The target, a cytosolic fatty-acid binding protein domain from Notodromas monacha, has this sequence: MADMDCIIGKWKMVSSENFDDYMKALGVGIVLRNLANVATPTIEFSKGDDDTWTMTTSATFRTVEIKFKLNEEFEEVTGDGRKCATTFSFENGVLTQKQVGKDGSKNSELIRTFKGDDLTTVLKVDDVVCTRVYKKV

The starting design, a 78-residue minibinder, has this sequence: SREEARRAFRRAVEAAKRYVRSGGDPEINDEVMDLLMELNMRYGEEFEAMLANGESYGFSREEVALIKLFAADLLIPQ

The two are predicted to dock like this:
Amino acid sequence: MADMDCIIGKWKMVSSENFDDYMKALGVGIVLRNLANVATPTIEFSKGDDDTWTMTTSATFRTVEIKFKLNEEFEEVTGDGRKCATTFSFENGVLTQKQVGKDGSKNSELIRTFKGDDLTTVLKVDDVVCTRVYKKV
Amino acid sequence: SREEARRAFRRAVEAAKRYVRSGGDPEINDEVMDLLMELNMRYGEEFEAMLANGESYGFSREEVALIKLFAADLLIPQ
């Protein structure tokens, strides 16, 4: 049984499928979608004190840090400014981030499966499914 | 409003120019990104229009291209 420590480290995106449709379903315009489709971010997970985890996502001009405790809801502001009531849960190597949208924003779910040096993230909104794959670096 | 969005875009352009003149100051980088996030959240349709056709809003192609570099990273926490 995989334990939570399996997520620790740096993960670099190596592939992305259907991210354009995911962003379109979230209401992102075509110019921003075209710009965002070529980004290859790095995600770092680190363990803090008191059961607190930090997820840091980095690209050329943006670094976003999320601090979370499993199964504890918090307000997340996404990089594009959406406000969500967000909860992270973990089971058997799978870290699930559920985003319940506020102020008319849609709900989204990000399901991260950690297996060795592979991180597969499945992003869901409406009936749209996007898959982004990262490698541990 | 359209005029508010245009002023917000101008602020982001001027911050991005300061970023370039500073040789890449990370605090100015953060300022640009915060301005763009707020612009996208509050005036998303106007932001898209200015990115698509900034000259009709009084922005040079170079100014828009500079903003596009930063804007590419607005959606990165995925």
């Amino acid at each position: 049984m995989a334990d939570m420590d399996c997520i620790i480290g740096k993960w670099k995106m190596v592939s992305s499928e259907n991210f354009d449709d995911y962003m379109k379903a979230l209401g992102v315009g075509i110019v921003l979608r075209n710009l965002a489709n070529v980004a290859t971010p790095t995600i770092e997970f680190s363990k803090g004190d008191d059961d607190t985890w930090t997820m840091t996502t980095s690209a050329t001009f943006r670094t976003v840090e999320i601090k979370f405790k499993l199964n504890e809801e918090f307000e997340e502001v996404t990089g594009d400014g959406r406000k969500c009531a967000t909860t992270f849960s973990f089971e058997n190597g799978v870290l699930t981030q559920k985003q319940v949208g506020k102020d008319g924003s849609k709900n989204s779910e990000l399901i991260r499966t950690f297996k060795g040096d592979d991180l597969t993230t499945v992003l869901k909104v409406d009936d749209v499914v996007c898959t982004r794959v990262y490698k541990k670096v | 409003s359209r005029e508010e969005a245009r002023r917000a875009f101008r602020r982001a352009v001027e911050a991005a120019k300061r970023y370039v003149r500073s040789g890449g100051d990370p605090e100015i980088n953060d300022e640009v990104m915060d301005l763009l996030m707020e612009l996208n959240m509050r005036y998303g349709e106007e932001f898209e229009a200015m990115l698509a056709n900034g000259e009709s809003y009084g922005f040079s192609r170079e100014e828009v291209a500079l903003i596009k570099l930063f804007a590419a990273d607005l959606l990165i926490p995925q």

The site spans a nonpolar helical patch on the target, including V31, L32 and L35, and neighboring loops that carry F61, D80 and G81. Binder helices 2 and 4 flank target F61, helix 3 meets the patch, and the C-terminal tail lies against the strands. All structures and binding effects described here come from a model, and experiments might show otherwise. Each mutant is compared with the baseline, the best design up to that point.

The first mutant, I76Y, alters a binder tail residue that packs against target T57, S58, A59 and R62. Predicted binding is reduced. The tyrosine only grazes target F19 and T57, which suggests that its ring cannot settle where the branched side chain fits.

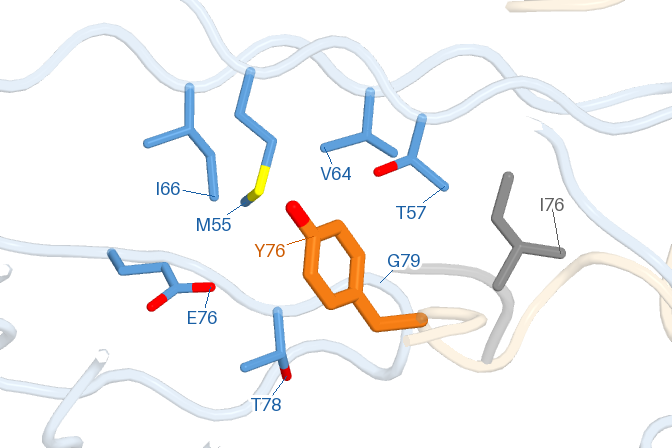
I76Y near target T57, V64 and G79, with the old side chain gray, the new one orange and target residues blue. Only one of the repeated predictions is pictured each time, with dashes for its possible hydrogen bonds; the text counts only contacts that most of the models share.

The next mutant combines I76K, at the same position, with L74M, where the binder's leucine makes a backbone hydrogen bond to target D80. The pair is predicted to be strongly deleterious. Methionine rests on target L32 instead, and lysine finds no stable partner. Lost packing at 76 is a plausible cause, although the two effects cannot be separated.

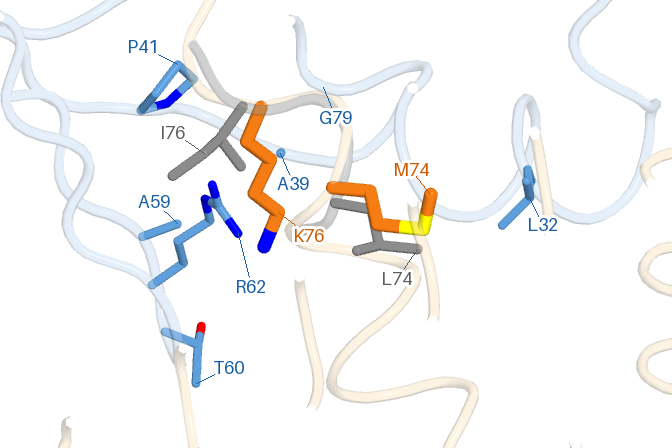
L74M and I76K with target L32, P41, A59 and R62.

L69F enlarges a binder helix 4 residue that lies against target F61. The replacement is predicted to be deleterious. Phenylalanine touches the same partner, so the contacts offer no clear explanation.

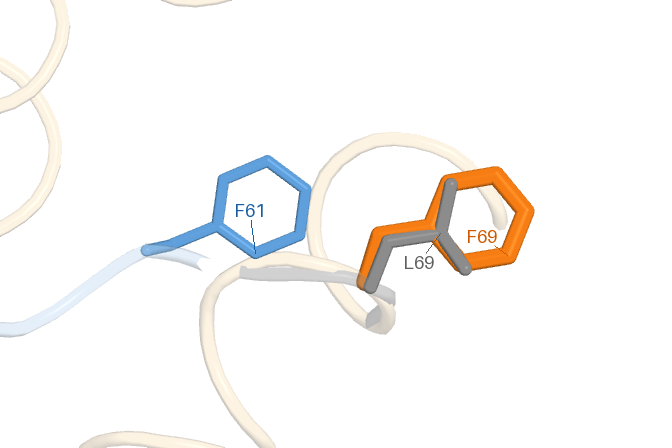
L69F beside target F61.

M33D and D73W are made together. Binder M33 packs on target F61 and R62, while binder D73 touches A59 and F61 and hydrogen-bonds to the backbone of T60 and F61. Predicted binding is greatly reduced. The new aspartate forms a salt bridge with target R62 and tryptophan leans on that arginine, but the backbone bonds from 73 vanish, and binder Y19 and N29 lose F61. One ion pair apparently cannot make up for a dismantled loop contact.

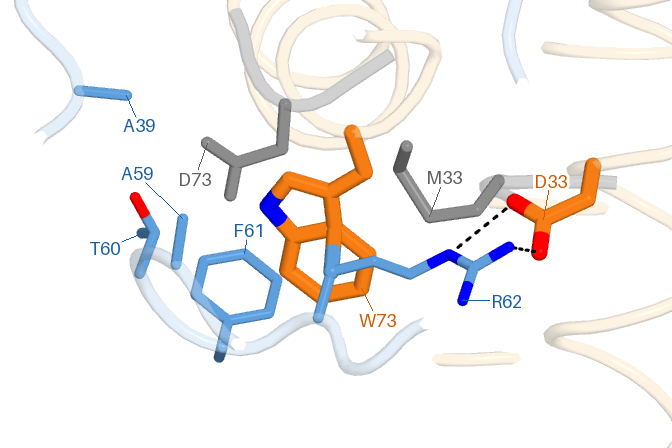
M33D and D73W with target A59, T60, F61 and R62.

Q78L changes the binder's terminal glutamine, which only brushes target residues such as F19, L110, L123 and R132. Predicted binding is improved, and this mutant becomes the baseline. Leucine packs against target F19, L26, G79 and D80. A loosely placed polar group has given way to a nonpolar one, which probably anchors the tail by burying hydrophobic surface.

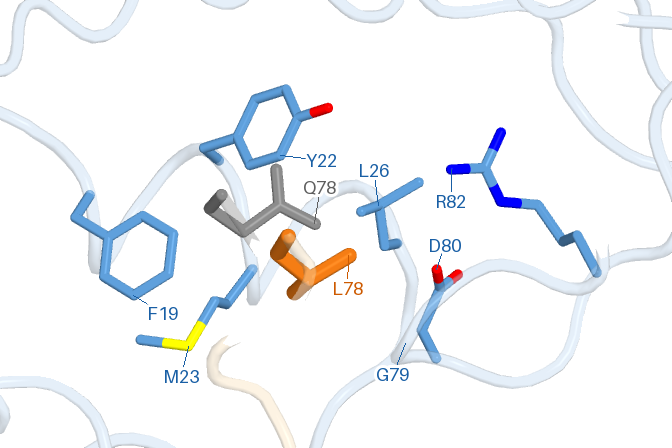
Q78L among target F19, L26, G79 and D80.

L78Y replaces that leucine and is paired with N29Y, at a binder asparagine that touches target F61 and hydrogen-bonds to its backbone. Together they are predicted to be highly deleterious. Y29 packs on target F61 and R62 without the hydrogen bond. Y78 keeps target F19 and reaches L110, R82 and Y134, but leaves L26. Binder M33 and D73 also lose contacts with the F61 loop, so either ring may be disturbing the fit.

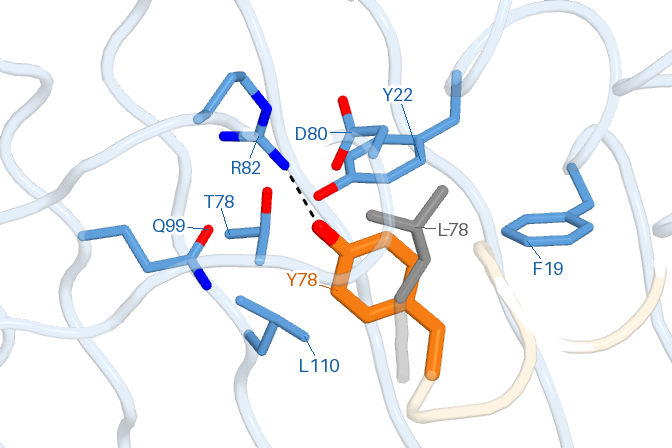
L78Y with target F19, R82 and L110.

L78R acts alone on the binder leucine seated against target F19 and L26. The replacement is predicted to be deleterious. Arginine lies instead by target V64, I66 and T78, close to the like charge of R62, and binder I76 and P77 lose some packing. Repulsion and the loss of the nonpolar anchor probably both contribute.

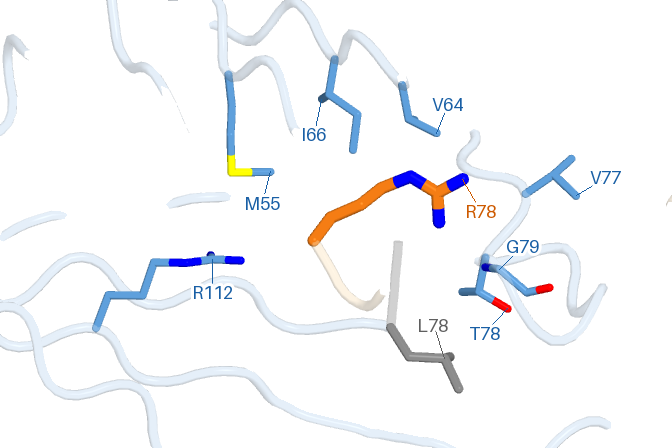
L78R with target V64, I66, T78 and R112, the old binder superposed on the new pose.

In binder helix 3, L51D replaces a leucine that covers target V31 and L32. Predicted binding is sharply reduced. Aspartate retains only V31, and nearby binder E48 loses its hydrogen bonds to the backbone of both residues. A carboxylate is costly to strip of water against a hydrophobic patch, and here it seems also to unsettle its neighbor.

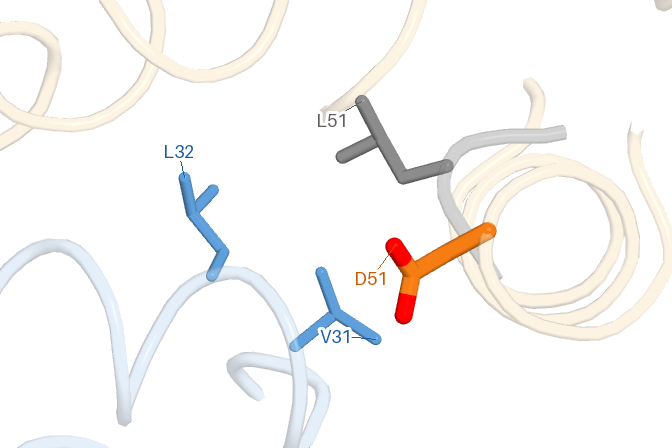
L51D against target V31 and L32.

M33D returns, now with K68E. The binder's methionine touches target F61 and R62, and its lysine lies on L35. The combination is predicted to be neutral, and the baseline is kept. D33 contacts R62 without a salt bridge, while E68 still packs on L35, presumably through its methylene groups. This tolerance points to D73W as the likelier culprit in the earlier pairing.

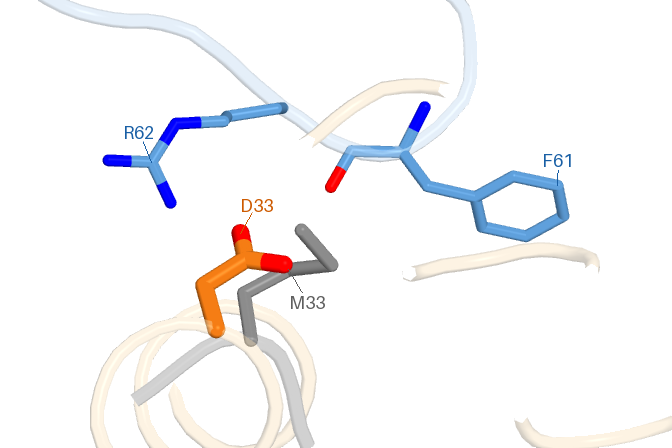
M33D beside target F61 and R62.

D73E adds one methylene to the binder aspartate that bonds to the backbone of target T60 and F61. Predicted binding is much reduced. Glutamate keeps those bonds and adds others to R62, but binder M33 loses target F61, P77 loses G79, and L78 loses L26. The longer side chain may hold the loop at the expense of packing elsewhere.

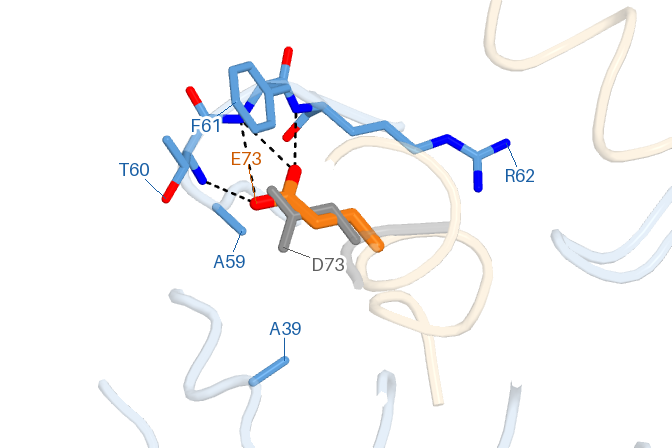
D73E with target A59, T60, F61 and R62.

L69E puts a charge in place of the binder leucine next to target F61. Predicted binding is essentially unchanged, and the replacement is not retained. Glutamate hardly reaches the ring, so the leucine's contact appears dispensable. The earlier penalty for phenylalanine may therefore reflect its bulk.

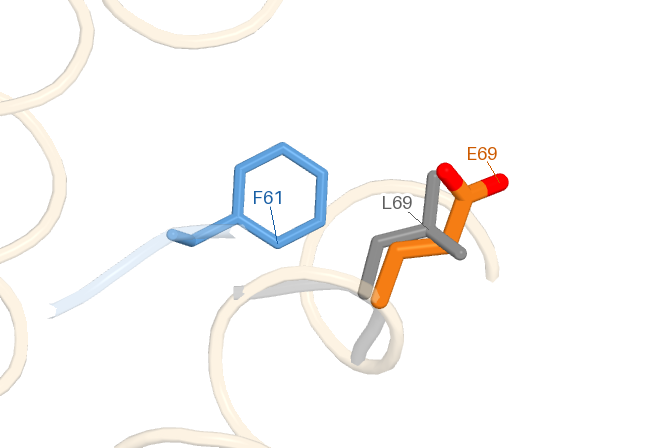
L69E beside target F61.

M33F is combined with G44Q. The binder's methionine rests on target F61 and R62, whereas its helix 3 glycine has no lasting contact. The pair is predicted to be beneficial, and both replacements enter the baseline. F33 packs on the same two residues, and Q44 hydrogen-bonds to the backbone of target G27, although binder N29 and D73 stop packing on F61. An aromatic ring suits both phenyl and guanidinium neighbors, and glutamine favors a helix more than glycine does, so either could account for the gain.

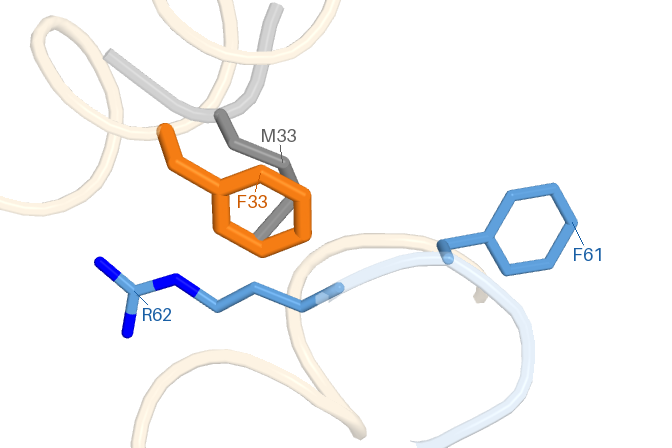
M33F with target F61 and R62.

F33K exchanges the binder's new ring, which meets target F61 and R62, for lysine. This is predicted to be strongly deleterious. Lysine loses F61 and brings its positive charge close to R62. Since aspartate was tolerated here on an earlier baseline, alongside K68E, repulsion is a likelier explanation than polarity alone.

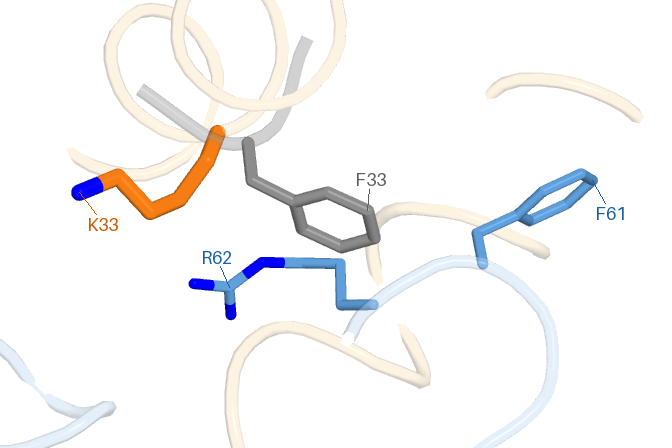
F33K with target F61 and R62.

D73E is tested again on the baseline containing F33 and Q44, where the binder's aspartate touches target A59 and bonds to the backbone of T60 and F61. This time it is predicted to be neutral, and aspartate stays. Glutamate again extends the bonding to R62, but the packing losses seen before do not recur. Its effect evidently depends on the surrounding residues, and added hydrogen bonds need not improve predicted binding.

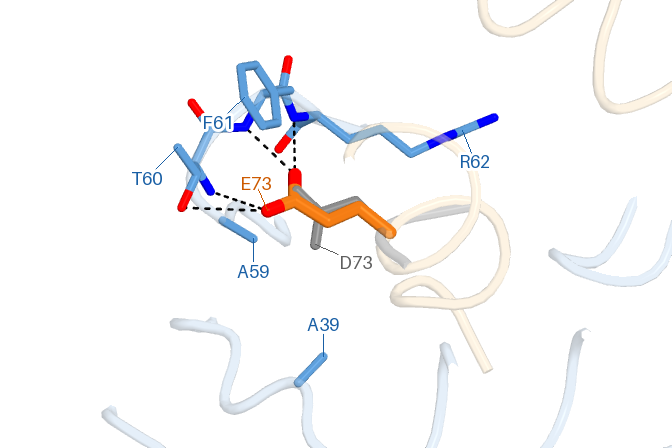
D73E on the updated baseline, with target A59, T60, F61 and R62.

P77N and L78I alter the end of the binder's tail, where proline touches target V64 and G79 and leucine touches F19, L26, G79 and D80. Predicted binding is about the same, so neither is carried forward. Asparagine keeps V64 and bonds to the G79 backbone, while isoleucine packs on target F19, Y22, L26 and D80. The aliphatic anchor survives, which probably explains the tolerance.

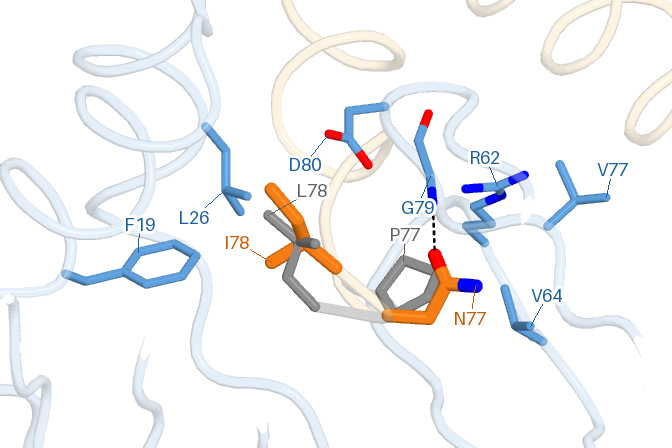
P77N and L78I with target F19, L26, V64, G79 and D80.

A52Y enlarges a binder helix 3 alanine that scarcely reaches target V31. The replacement is predicted to be neutral and is set aside. Tyrosine does pack on V31, but binder D73 loses target A59. The added contact may be too peripheral to matter.

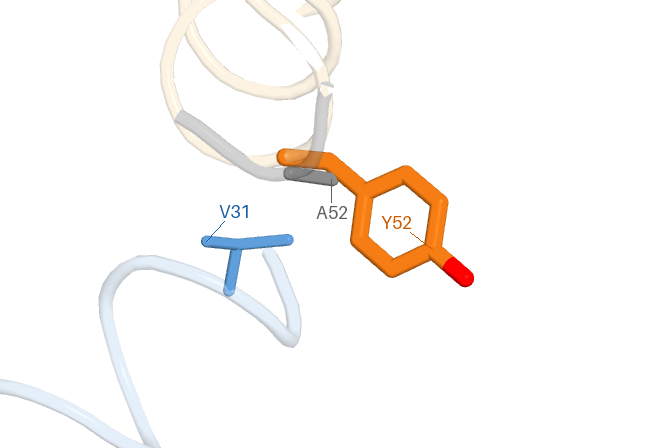
A52Y beside target V31.

L78K places an amine at the binder position that packs on target F19, L26, G79 and D80. Predicted binding is reduced. Lysine touches target F19, Y22 and L123 and makes a backbone bond with Y134, but it gives up L26 and approaches the positive R82. As with arginine, a cation seems poorly suited to this region.

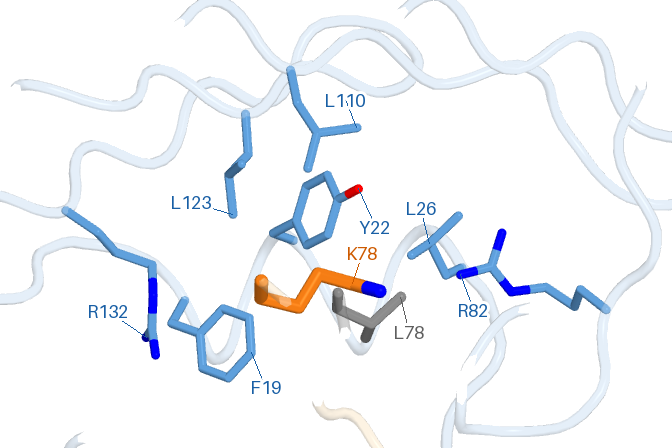
L78K among target F19, Y22, L26, R82 and L123.

The best design carries M33F, G44Q and Q78L. Its modelled interface is confident, and its predicted binding is greatly improved over the start. Its sequence is: SREEARRAFRRAVEAAKRYVRSGGDPEINDEVFDLLMELNMRYQEEFEAMLANGESYGFSREEVALIKLFAADLLIPL

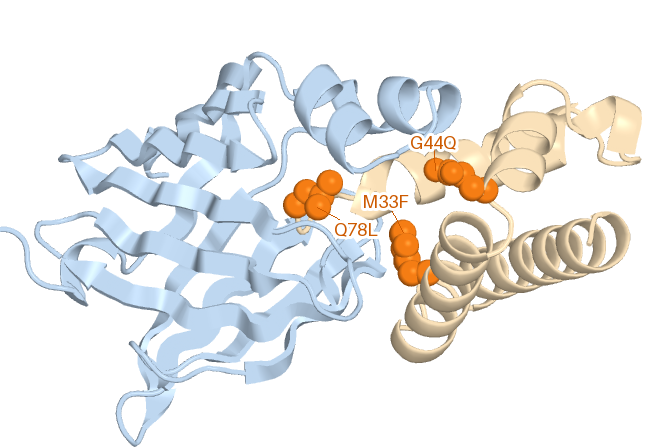
The final complex, with the target pale blue, the binder pale orange and side chains that differ from the start as orange spheres.

The predictions favor a binder that places aliphatic side chains at three positions: leucine at 51 on the target's V31 patch, isoleucine at 76 against T57 to A59, and leucine, or perhaps isoleucine, at 78 against F19 and L26. They favor F33 on target F61 and R62 together with Q44 at the G27 backbone, a gain established only for the pair. Short polar side chains at binder 29 and 73 hold the backbone of the target's F61 loop, and binder E48 holds that of I30 to L32. Glutamate at 73 is tolerated only on the baseline with F33 and Q44.

The predictions disfavor positive charge at binder 33 and 78, near the target's arginines, aspartate at 51, and aromatic rings at 69 and 76. Rings at 29, 73 and 78 and lysine at 76 are also suspect, though tested only in pairs. Binder positions 52, 68 and 77 appear more permissive, and 69 accepts glutamate.